# Sequence edits to a minibinder against a CGNR zinc finger protein

The target is a zinc finger CGNR domain-containing protein from Actinoplanes.

Target sequence: MAMPDLVALINEWGTMPRTLDPTKTGEDPSRTALADDFHPIFATNSTADRAHRITNLLTTTGVRPILTADETGTLTEQWTVADSTQAPRAAAALALRHHLSEHPGRIGVCADDQCADVYVDNSPAGRRRFCCLTCQNRARAAAFRRRARP

Starting binder sequence: QNDPAFTIDPDTGNPVFSEKQLERLFLLYVYMAEAYRRRRRRRRRRGDDDFDDEDEISDEEFFRRLLELLRRQ

Computed backbone of the complex, before any changes:
Amino acid sequence: MAMPDLVALINEWGTMPRTLDPTKTGEDPSRTALADDFHPIFATNSTADRAHRITNLLTTTGVRPILTADETGTLTEQWTVADSTQAPRAAAALALRHHLSEHPGRIGVCADDQCADVYVDNSPAGRRRFCCLTCQNRARAAAFRRRARP
Amino acid sequence: QNDPAFTIDPDTGNPVFSEKQLERLFLLYVYMAEAYRRRRRRRRRRGDDDFDDEDEISDEEFFRRLLELLRRQ
């Protein structure tokens, strides 16, 4: 649920996506800071680096679990964040860790060299490389031209 | 009737969220930031010379408004 919203925020406000797409205008330093915390997690190919960066976000946001019980003894997990300004960052970090625990490796950064947008890989084979069809077509046309030497 | 957007830990005073409530908070965070950005851009296009740093809200006020909006959901 939260993954599409996180991707949208990163692609709208992230420094790298904005550098490569001049149609993304306006400034919001707070949103850019949050987006830039998460963009490297999508961009790296290292599972260990992803785990380290997510752990660091959970630590620096201060988010902590709380267990609650109902009268039947069923335990439910909840989350507390002392600094409410960190709640969006904590929410995104928890969502991303949940996504990756269920769908290992199913995130990435667009392979088109004129794009730095990120994506979630919902493809059947898990081999998505581009954020959209336009970027895929552009990258494939460029690769064909490189192989078609005179 | 009263599905709270979050609760308060009586021992600490800190907000407590389910995973679902955190997802909702993040959605509203994204939506509210975009709505605020559109309002500021529209004021500049109208030539409002009073538009300056005094029209910006603090992070604390932004999050107060975010939590208020979340409670209305």

The effect of each edit is inferred from a model of the complex, so structures and outcomes alike are computed, not measured.

Design 1. Changing Glu23 to Pro in the binder's first helix is predicted to be strongly deleterious. Glu23 rests against target Ala2, but with proline the binder cannot be placed reliably on the target. Proline lacks a backbone amide hydrogen and probably disturbs the helix. The starting binder remains the parent sequence, the best so far and the one to which each edit is made.

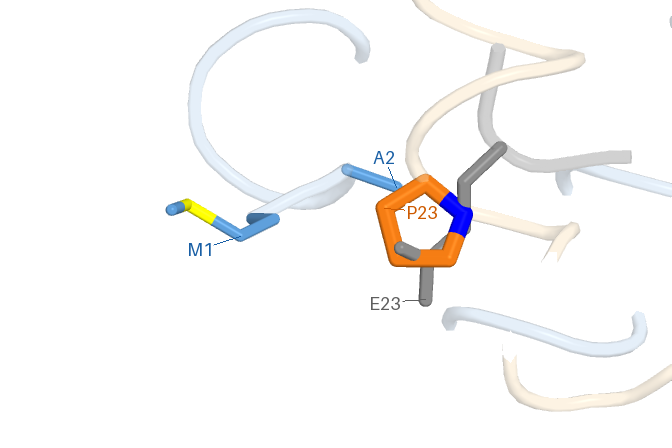
Binder Glu23 to Pro beside target Met1 and Ala2, with the old side chain gray, the new one orange and target residues blue. Here and below, any dashes link polar atoms that lie close in one sampled model; the discussion ignores those that don't recur across predictions.

Design 2. Asn14 to Asp, in the binder's second strand, is predicted to be neutral. Both side chains lie against target Ala82. They are nearly the same shape, and the added negative charge appears to matter little here. The parent sequence keeps Asn14.

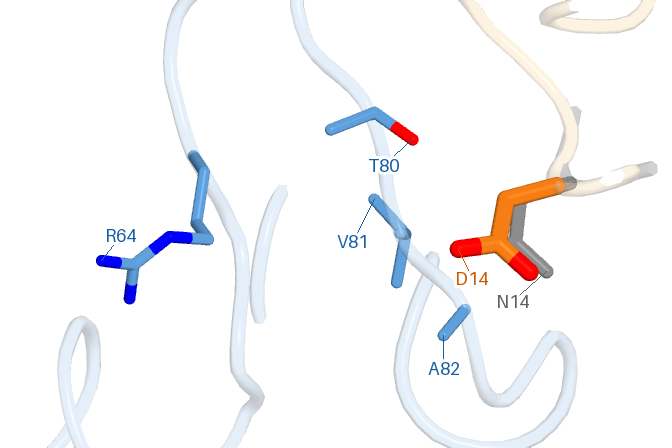
Binder Asn14 to Asp, with target Arg64, Thr80, Val81 and Ala82.

Design 3. Tyr29 to Trp, in the first helix, leaves predicted binding about the same. Tyrosine sits against target Arg31, Leu34 and Pro88. Tryptophan keeps these contacts, reaches target Leu9 and makes a backbone hydrogen bond with Arg31, while binder Phe26 also meets Leu9. The site seems to accept a larger ring without rewarding it, and Tyr29 stays.

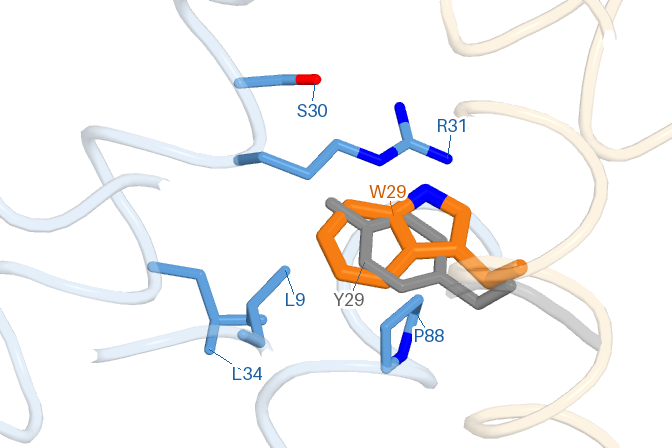
Binder Tyr29 to Trp among target Leu9, Ser30, Arg31, Leu34 and Pro88.

Design 4. The edit Glu23 to Phe is predicted to be neutral. The ring keeps the contact with target Ala2 and extends to Ala95, and binder Tyr29 gains a backbone hydrogen bond with target Arg31. Since an acid and an aromatic ring serve equally well, proline's cost at this position more likely comes from the backbone than from losing glutamate. The edit is not kept.

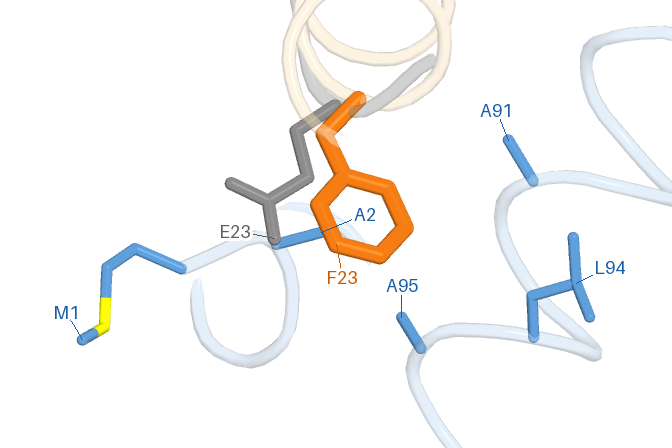
Binder Glu23 to Phe near target Ala2, Ala91, Leu94 and Ala95.

Design 5. With Pro15 to Val in the second strand, the binder is predicted to bind more tightly. Proline has a backbone hydrogen bond with target Thr80. Valine keeps it, pairs backbone to backbone with target Val81 and touches Ser84. Elsewhere, binder Phe17, Val30 and Arg37 gain contacts with target Ala87, Asp5 and Glu12, respectively. Valine favors strands and supplies the amide hydrogen that proline lacks, which plausibly extends the pairing between the chains. This design becomes the parent sequence.

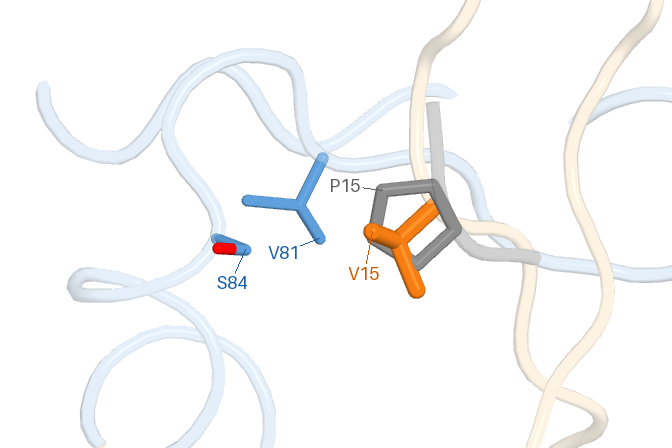
Binder Pro15 to Val alongside target Val81 and Ser84.

Design 6. Phe63 to Met, in the binder's second helix, is predicted to stabilize the complex. Phenylalanine covers target Ser84, Thr85, Ala87 and Pro88, and methionine keeps all but Ala87. Binder Asp59 and Glu60 now reach target Thr85 and binder Phe26 reaches target Ala91, although binder Val15 loses its hydrogen bond with target Thr80. A slimmer, flexible hydrophobic side chain may let the helix settle closer. Met63 joins Val15 in the parent sequence.

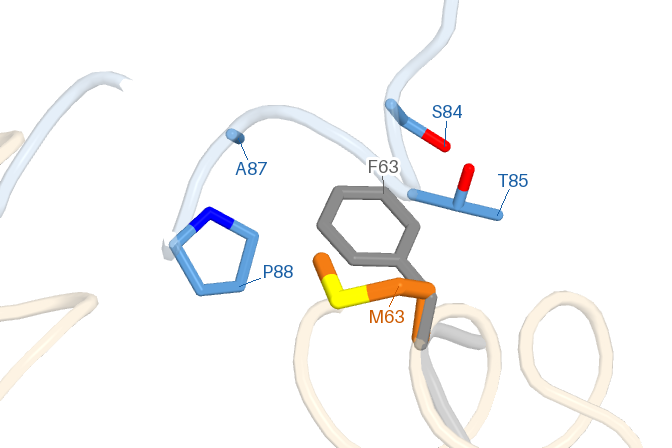
Binder Phe63 to Met against target Ser84, Thr85, Ala87 and Pro88.

Design 7. Ser18 to Thr, in the loop before the first helix, has no appreciable predicted effect. Either residue only grazes target Gln78 and Trp79. Threonine preserves the hydroxyl, and its extra methyl group finds nothing new to touch. Ser18 is retained.

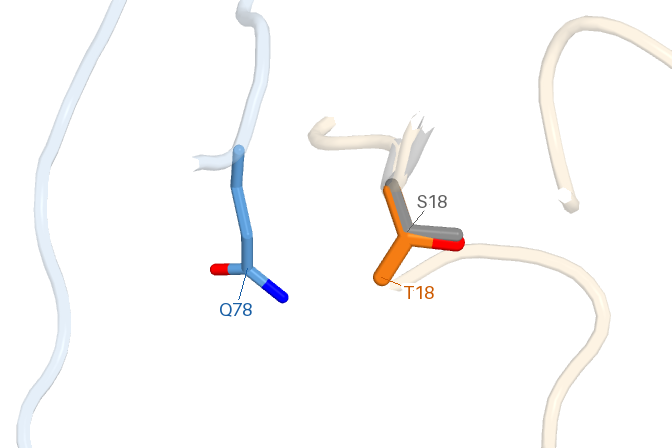
Binder Ser18 to Thr beside target Gln78.

Design 8. Changing Glu19 to Gln near the start of the first helix is predicted to be neutral. Glutamate forms a salt bridge with target Arg97, whereas glutamine loses it and merely brushes target Trp79. The charge pair thus appears dispensable, perhaps because water competes for both partners. The parent sequence is unchanged.

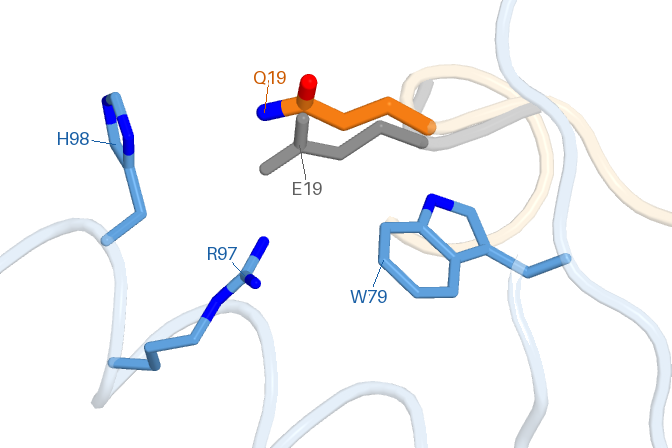
Binder Glu19 to Gln near target Trp79, Arg97 and His98.

Design 9. Ala33 to Phe, further along the first helix, is predicted to destabilize the complex markedly. Alanine lies against target Arg31, and the ring adds target Trp13 and Asp28. However, binder Arg37 loses target Glu12, binder Phe62 loses target Arg31, and binder Tyr29 exchanges its hydrogen bond with Arg31 for a backbone one. The bulky ring probably displaces neighboring contacts in making its own. Ala33 stays.

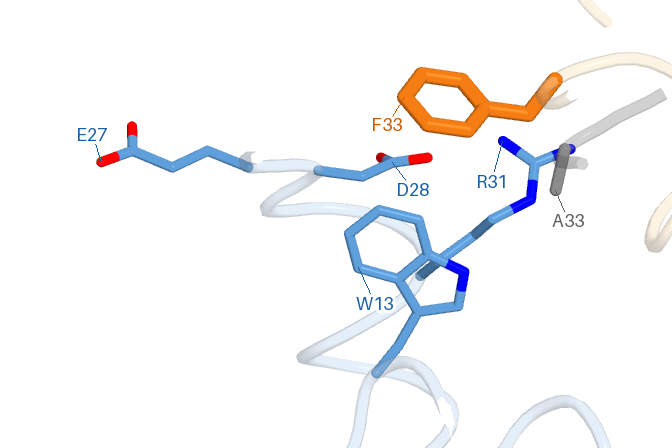
Binder Ala33 to Phe among target Trp13, Glu27, Asp28 and Arg31.

Design 10. Glu56 to Phe, in the loop before the second helix, is predicted to be neutral. Neither residue makes a consistent contact with the target, so even this large change in chemistry has little to act on at the interface. It is not carried forward.

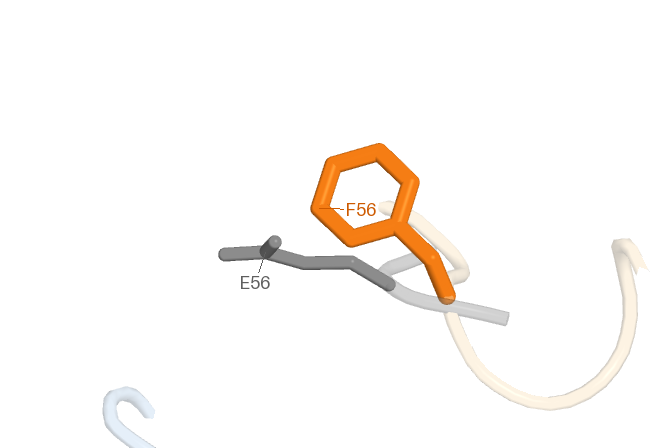
Binder Glu56 to Phe, with no target residue near enough to be shown.

Design 11. The charge reversal Lys20 to Glu, early in the first helix, leaves predicted binding essentially unchanged. Neither side chain engages the target steadily, and the sign of the charge seems unimportant. The parent sequence keeps Lys20.

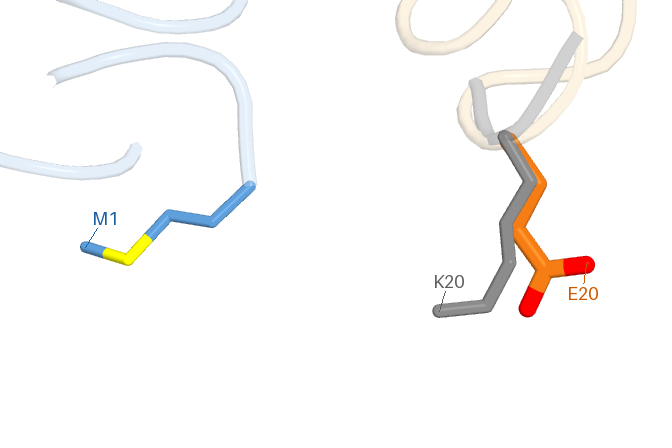
Binder Lys20 to Glu, with target Met1.

Design 12. Leu27 to Asn, in the first helix, is also predicted to be neutral. Leucine leans on target Asp5, and asparagine holds that contact while adding a hydrogen bond to it. An amide suits an acidic neighbor, but the gain may be offset by lost hydrophobic surface or a weaker preference for helix. Leu27 remains.

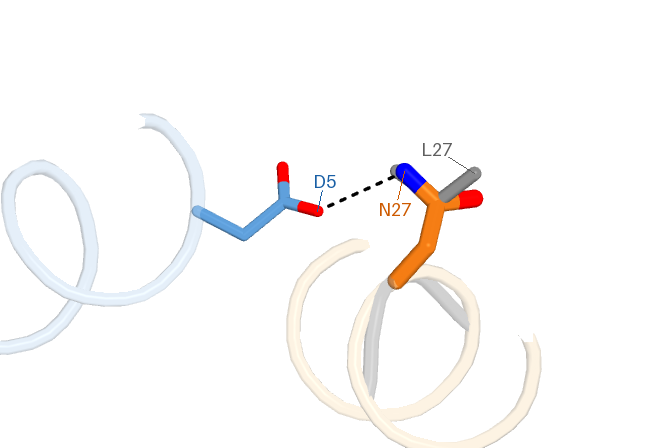
Binder Leu27 to Asn next to target Asp5.

Design 13. With Leu25 to Asn, also in the first helix, the binder is predicted to bind much more weakly. Leucine covers target Ala87 and Pro88, and without it no dependable arrangement of the complex emerges. Unlike Asp5 in the previous design, these nonpolar side chains offer an amide no hydrogen-bonding partner, which likely explains the different result. The edit is dropped.

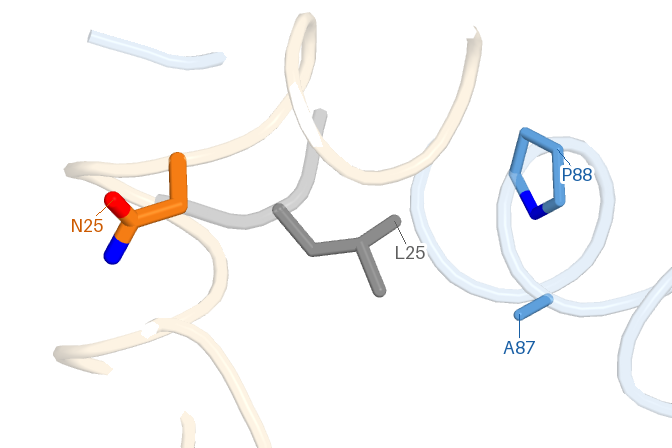
Binder Leu25 to Asn beside target Ala87 and Pro88.

Design 14. Leu22 to Arg, in the first helix, is predicted to be strongly deleterious. Leucine fits against target Trp79 and Ala91, while arginine leaves Trp79 and stretches past Ala91 to Leu94 and Ala95. Binder Asn14 and Val15 gain hydrogen bonds with target Thr80, and Val15 touches target Ser84. Against this, binder Phe17 loses target Ala87, binder Phe26 loses target Ala91, and the salt bridge from binder Glu19 breaks. A long, charged side chain seems a poor match for this hydrophobic patch. Leu22 is kept.

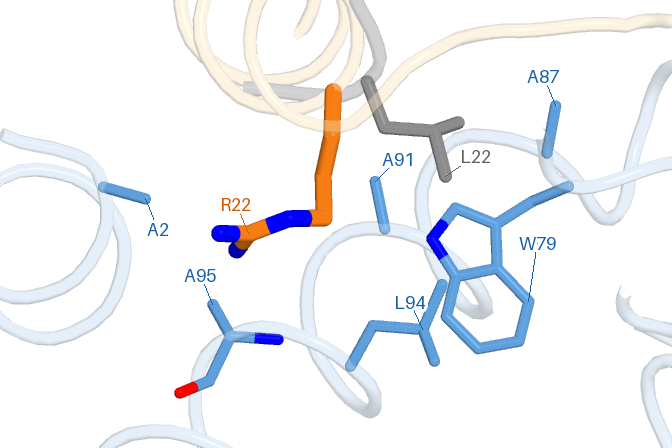
Binder Leu22 to Arg among target Trp79, Ala87, Ala91, Leu94 and Ala95.

Design 15. Lys20 to Asn is predicted to destabilize the complex substantially. Neither residue has a lasting target contact, and the only loss is between binder Phe26 and target Ala91, so the contacts do not explain the size of the effect. Asparagine favors helices less than lysine or the tolerated glutamate, which is one possible cause. The parent sequence stands.

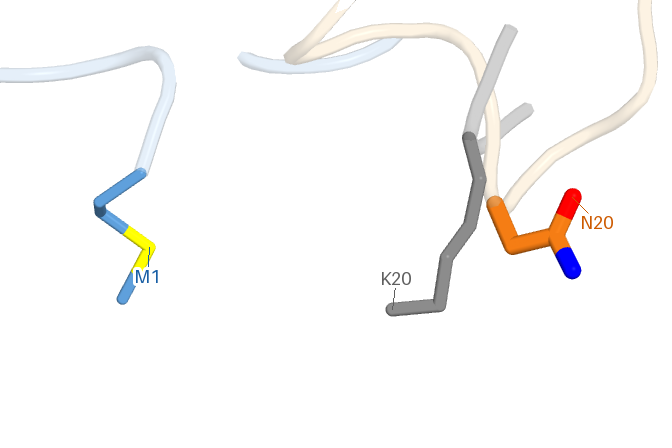
Binder Lys20 to Asn, with target Met1.

Design 16. Tyr29 to Phe is predicted to weaken binding greatly. The ring still meets target Leu9, Arg31, Leu34 and Pro88, but the hydrogen bond that tyrosine makes with Arg31 in the parent sequence is gone. Binder Phe26 gains target Leu34, while binder Val30, Arg37 and Phe62 lose target Asp5, Glu12 and Arg31, respectively. Tryptophan, tolerated in the starting binder, also hydrogen bonds with Arg31, suggesting that a polar group on the ring helps seat the helix. Tyr29 is retained.

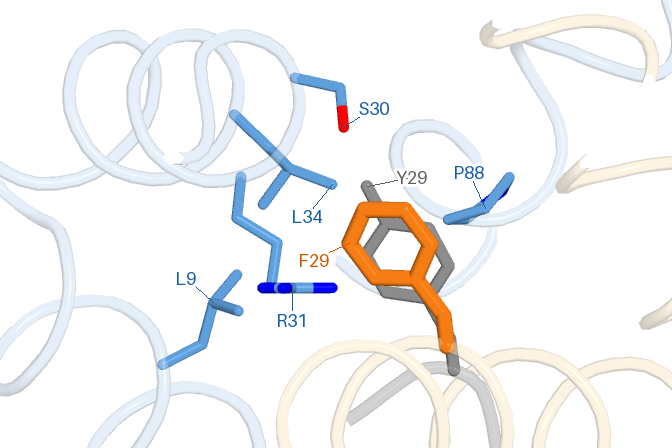
Binder Tyr29 to Phe among target Leu9, Ser30, Arg31, Leu34 and Pro88.

Design 17. The edit Glu19 to Tyr is predicted to be highly deleterious. The parent sequence has the salt bridge to target Arg97 here, while the edited binder finds no reliable placement. Glutamine gives up that bridge at no evident cost, so the bulk of the ring is the likelier cause, though no trustworthy contacts confirm it. Glu19 stays.

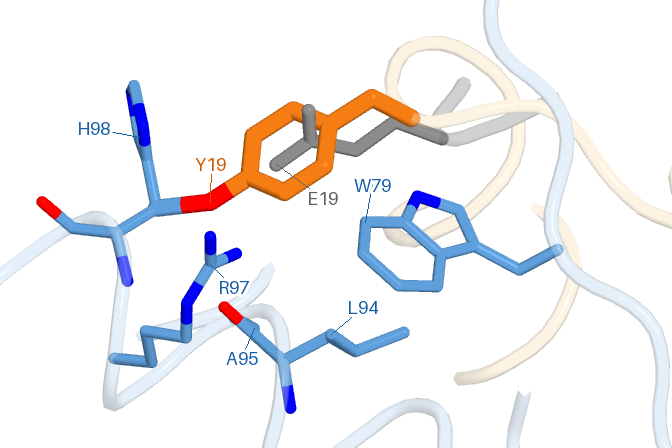
Binder Glu19 to Tyr near target Trp79, Leu94, Arg97 and His98.

Design 18. With Leu22 to Ala, the binder is predicted to bind far more weakly. Alanine touches target Ala91 but no longer reaches Trp79. Binder Asn14 and Val15 gain the same contacts as with arginine, while binder Phe17, Phe26 and Val30 lose target Ala87, Ala91 and Asp5, respectively. Both replacements of Leu22 give up Trp79, which suggests that filling the space beside it supports the surrounding interface. The edit is not kept.

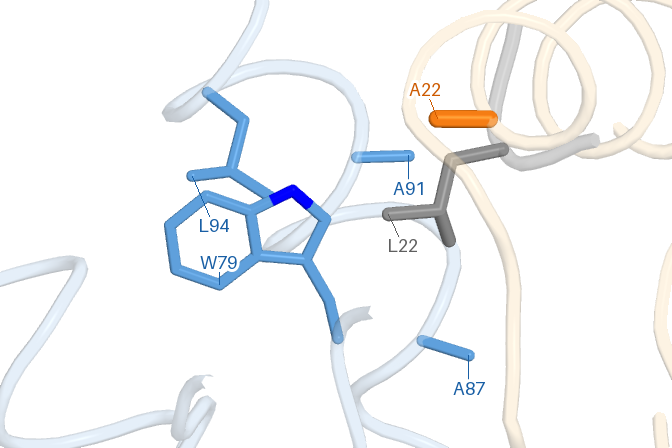
Binder Leu22 to Ala among target Trp79, Ala87, Ala91 and Leu94.

The best binder overall is design 6, which carries Pro15 to Val and Phe63 to Met. It has a confidently modelled interface and is predicted to bind much more tightly than the starting binder.

Final binder sequence: QNDPAFTIDPDTGNVVFSEKQLERLFLLYVYMAEAYRRRRRRRRRRGDDDFDDEDEISDEEFMRRLLELLRRQ

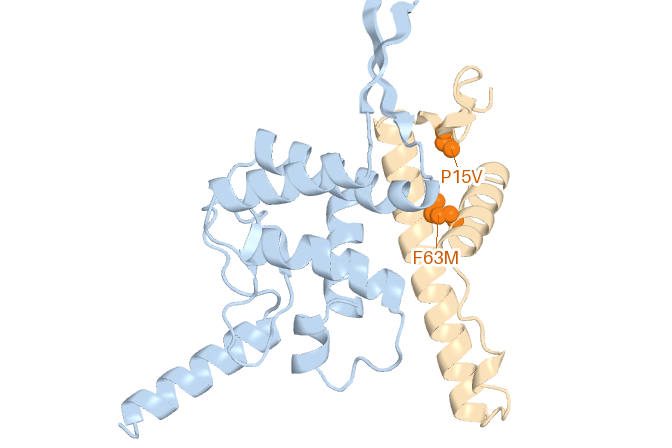
The whole final complex, with the target pale blue, the binder pale orange and the changed side chains, Val15 and Met63, as orange spheres.

Against this target, the predictions favor a binder that pairs a strand with the target's and lays two helices on the neighboring surface. Binder Val15 and Phe17 pair with the backbone of target Val81 and Trp79, and position 15 does better with strand-forming valine than with proline. In the first helix, the binder's positions 22 and 25 favor hydrophobic side chains of leucine's size, facing target Trp79 and Ala91, and Ala87 and Pro88, respectively. Binder Phe26 spans target Asp5, Leu6, Pro88, Ala91 and Ala92, though no edit tests it. Binder position 29 favors an aromatic ring able to hydrogen bond with target Arg31, and position 33 favors small alanine over a ring. In the second helix, flexible methionine at position 63 suits target Ser84, Thr85 and Pro88 better than phenylalanine.

The predictions argue against proline at binder position 23, asparagine at 20 or 25, a charged or very short side chain at 22, bulky rings at 19 or 33, and removal of the Tyr29 hydroxyl. Binder positions 14, 18, 27 and 56 tolerate the edits tried, and the salt bridge to target Arg97 appears optional. Extra contacts at an edited residue do not by themselves improve predicted binding; both favorable edits also bring other parts of the binder into contact with the target.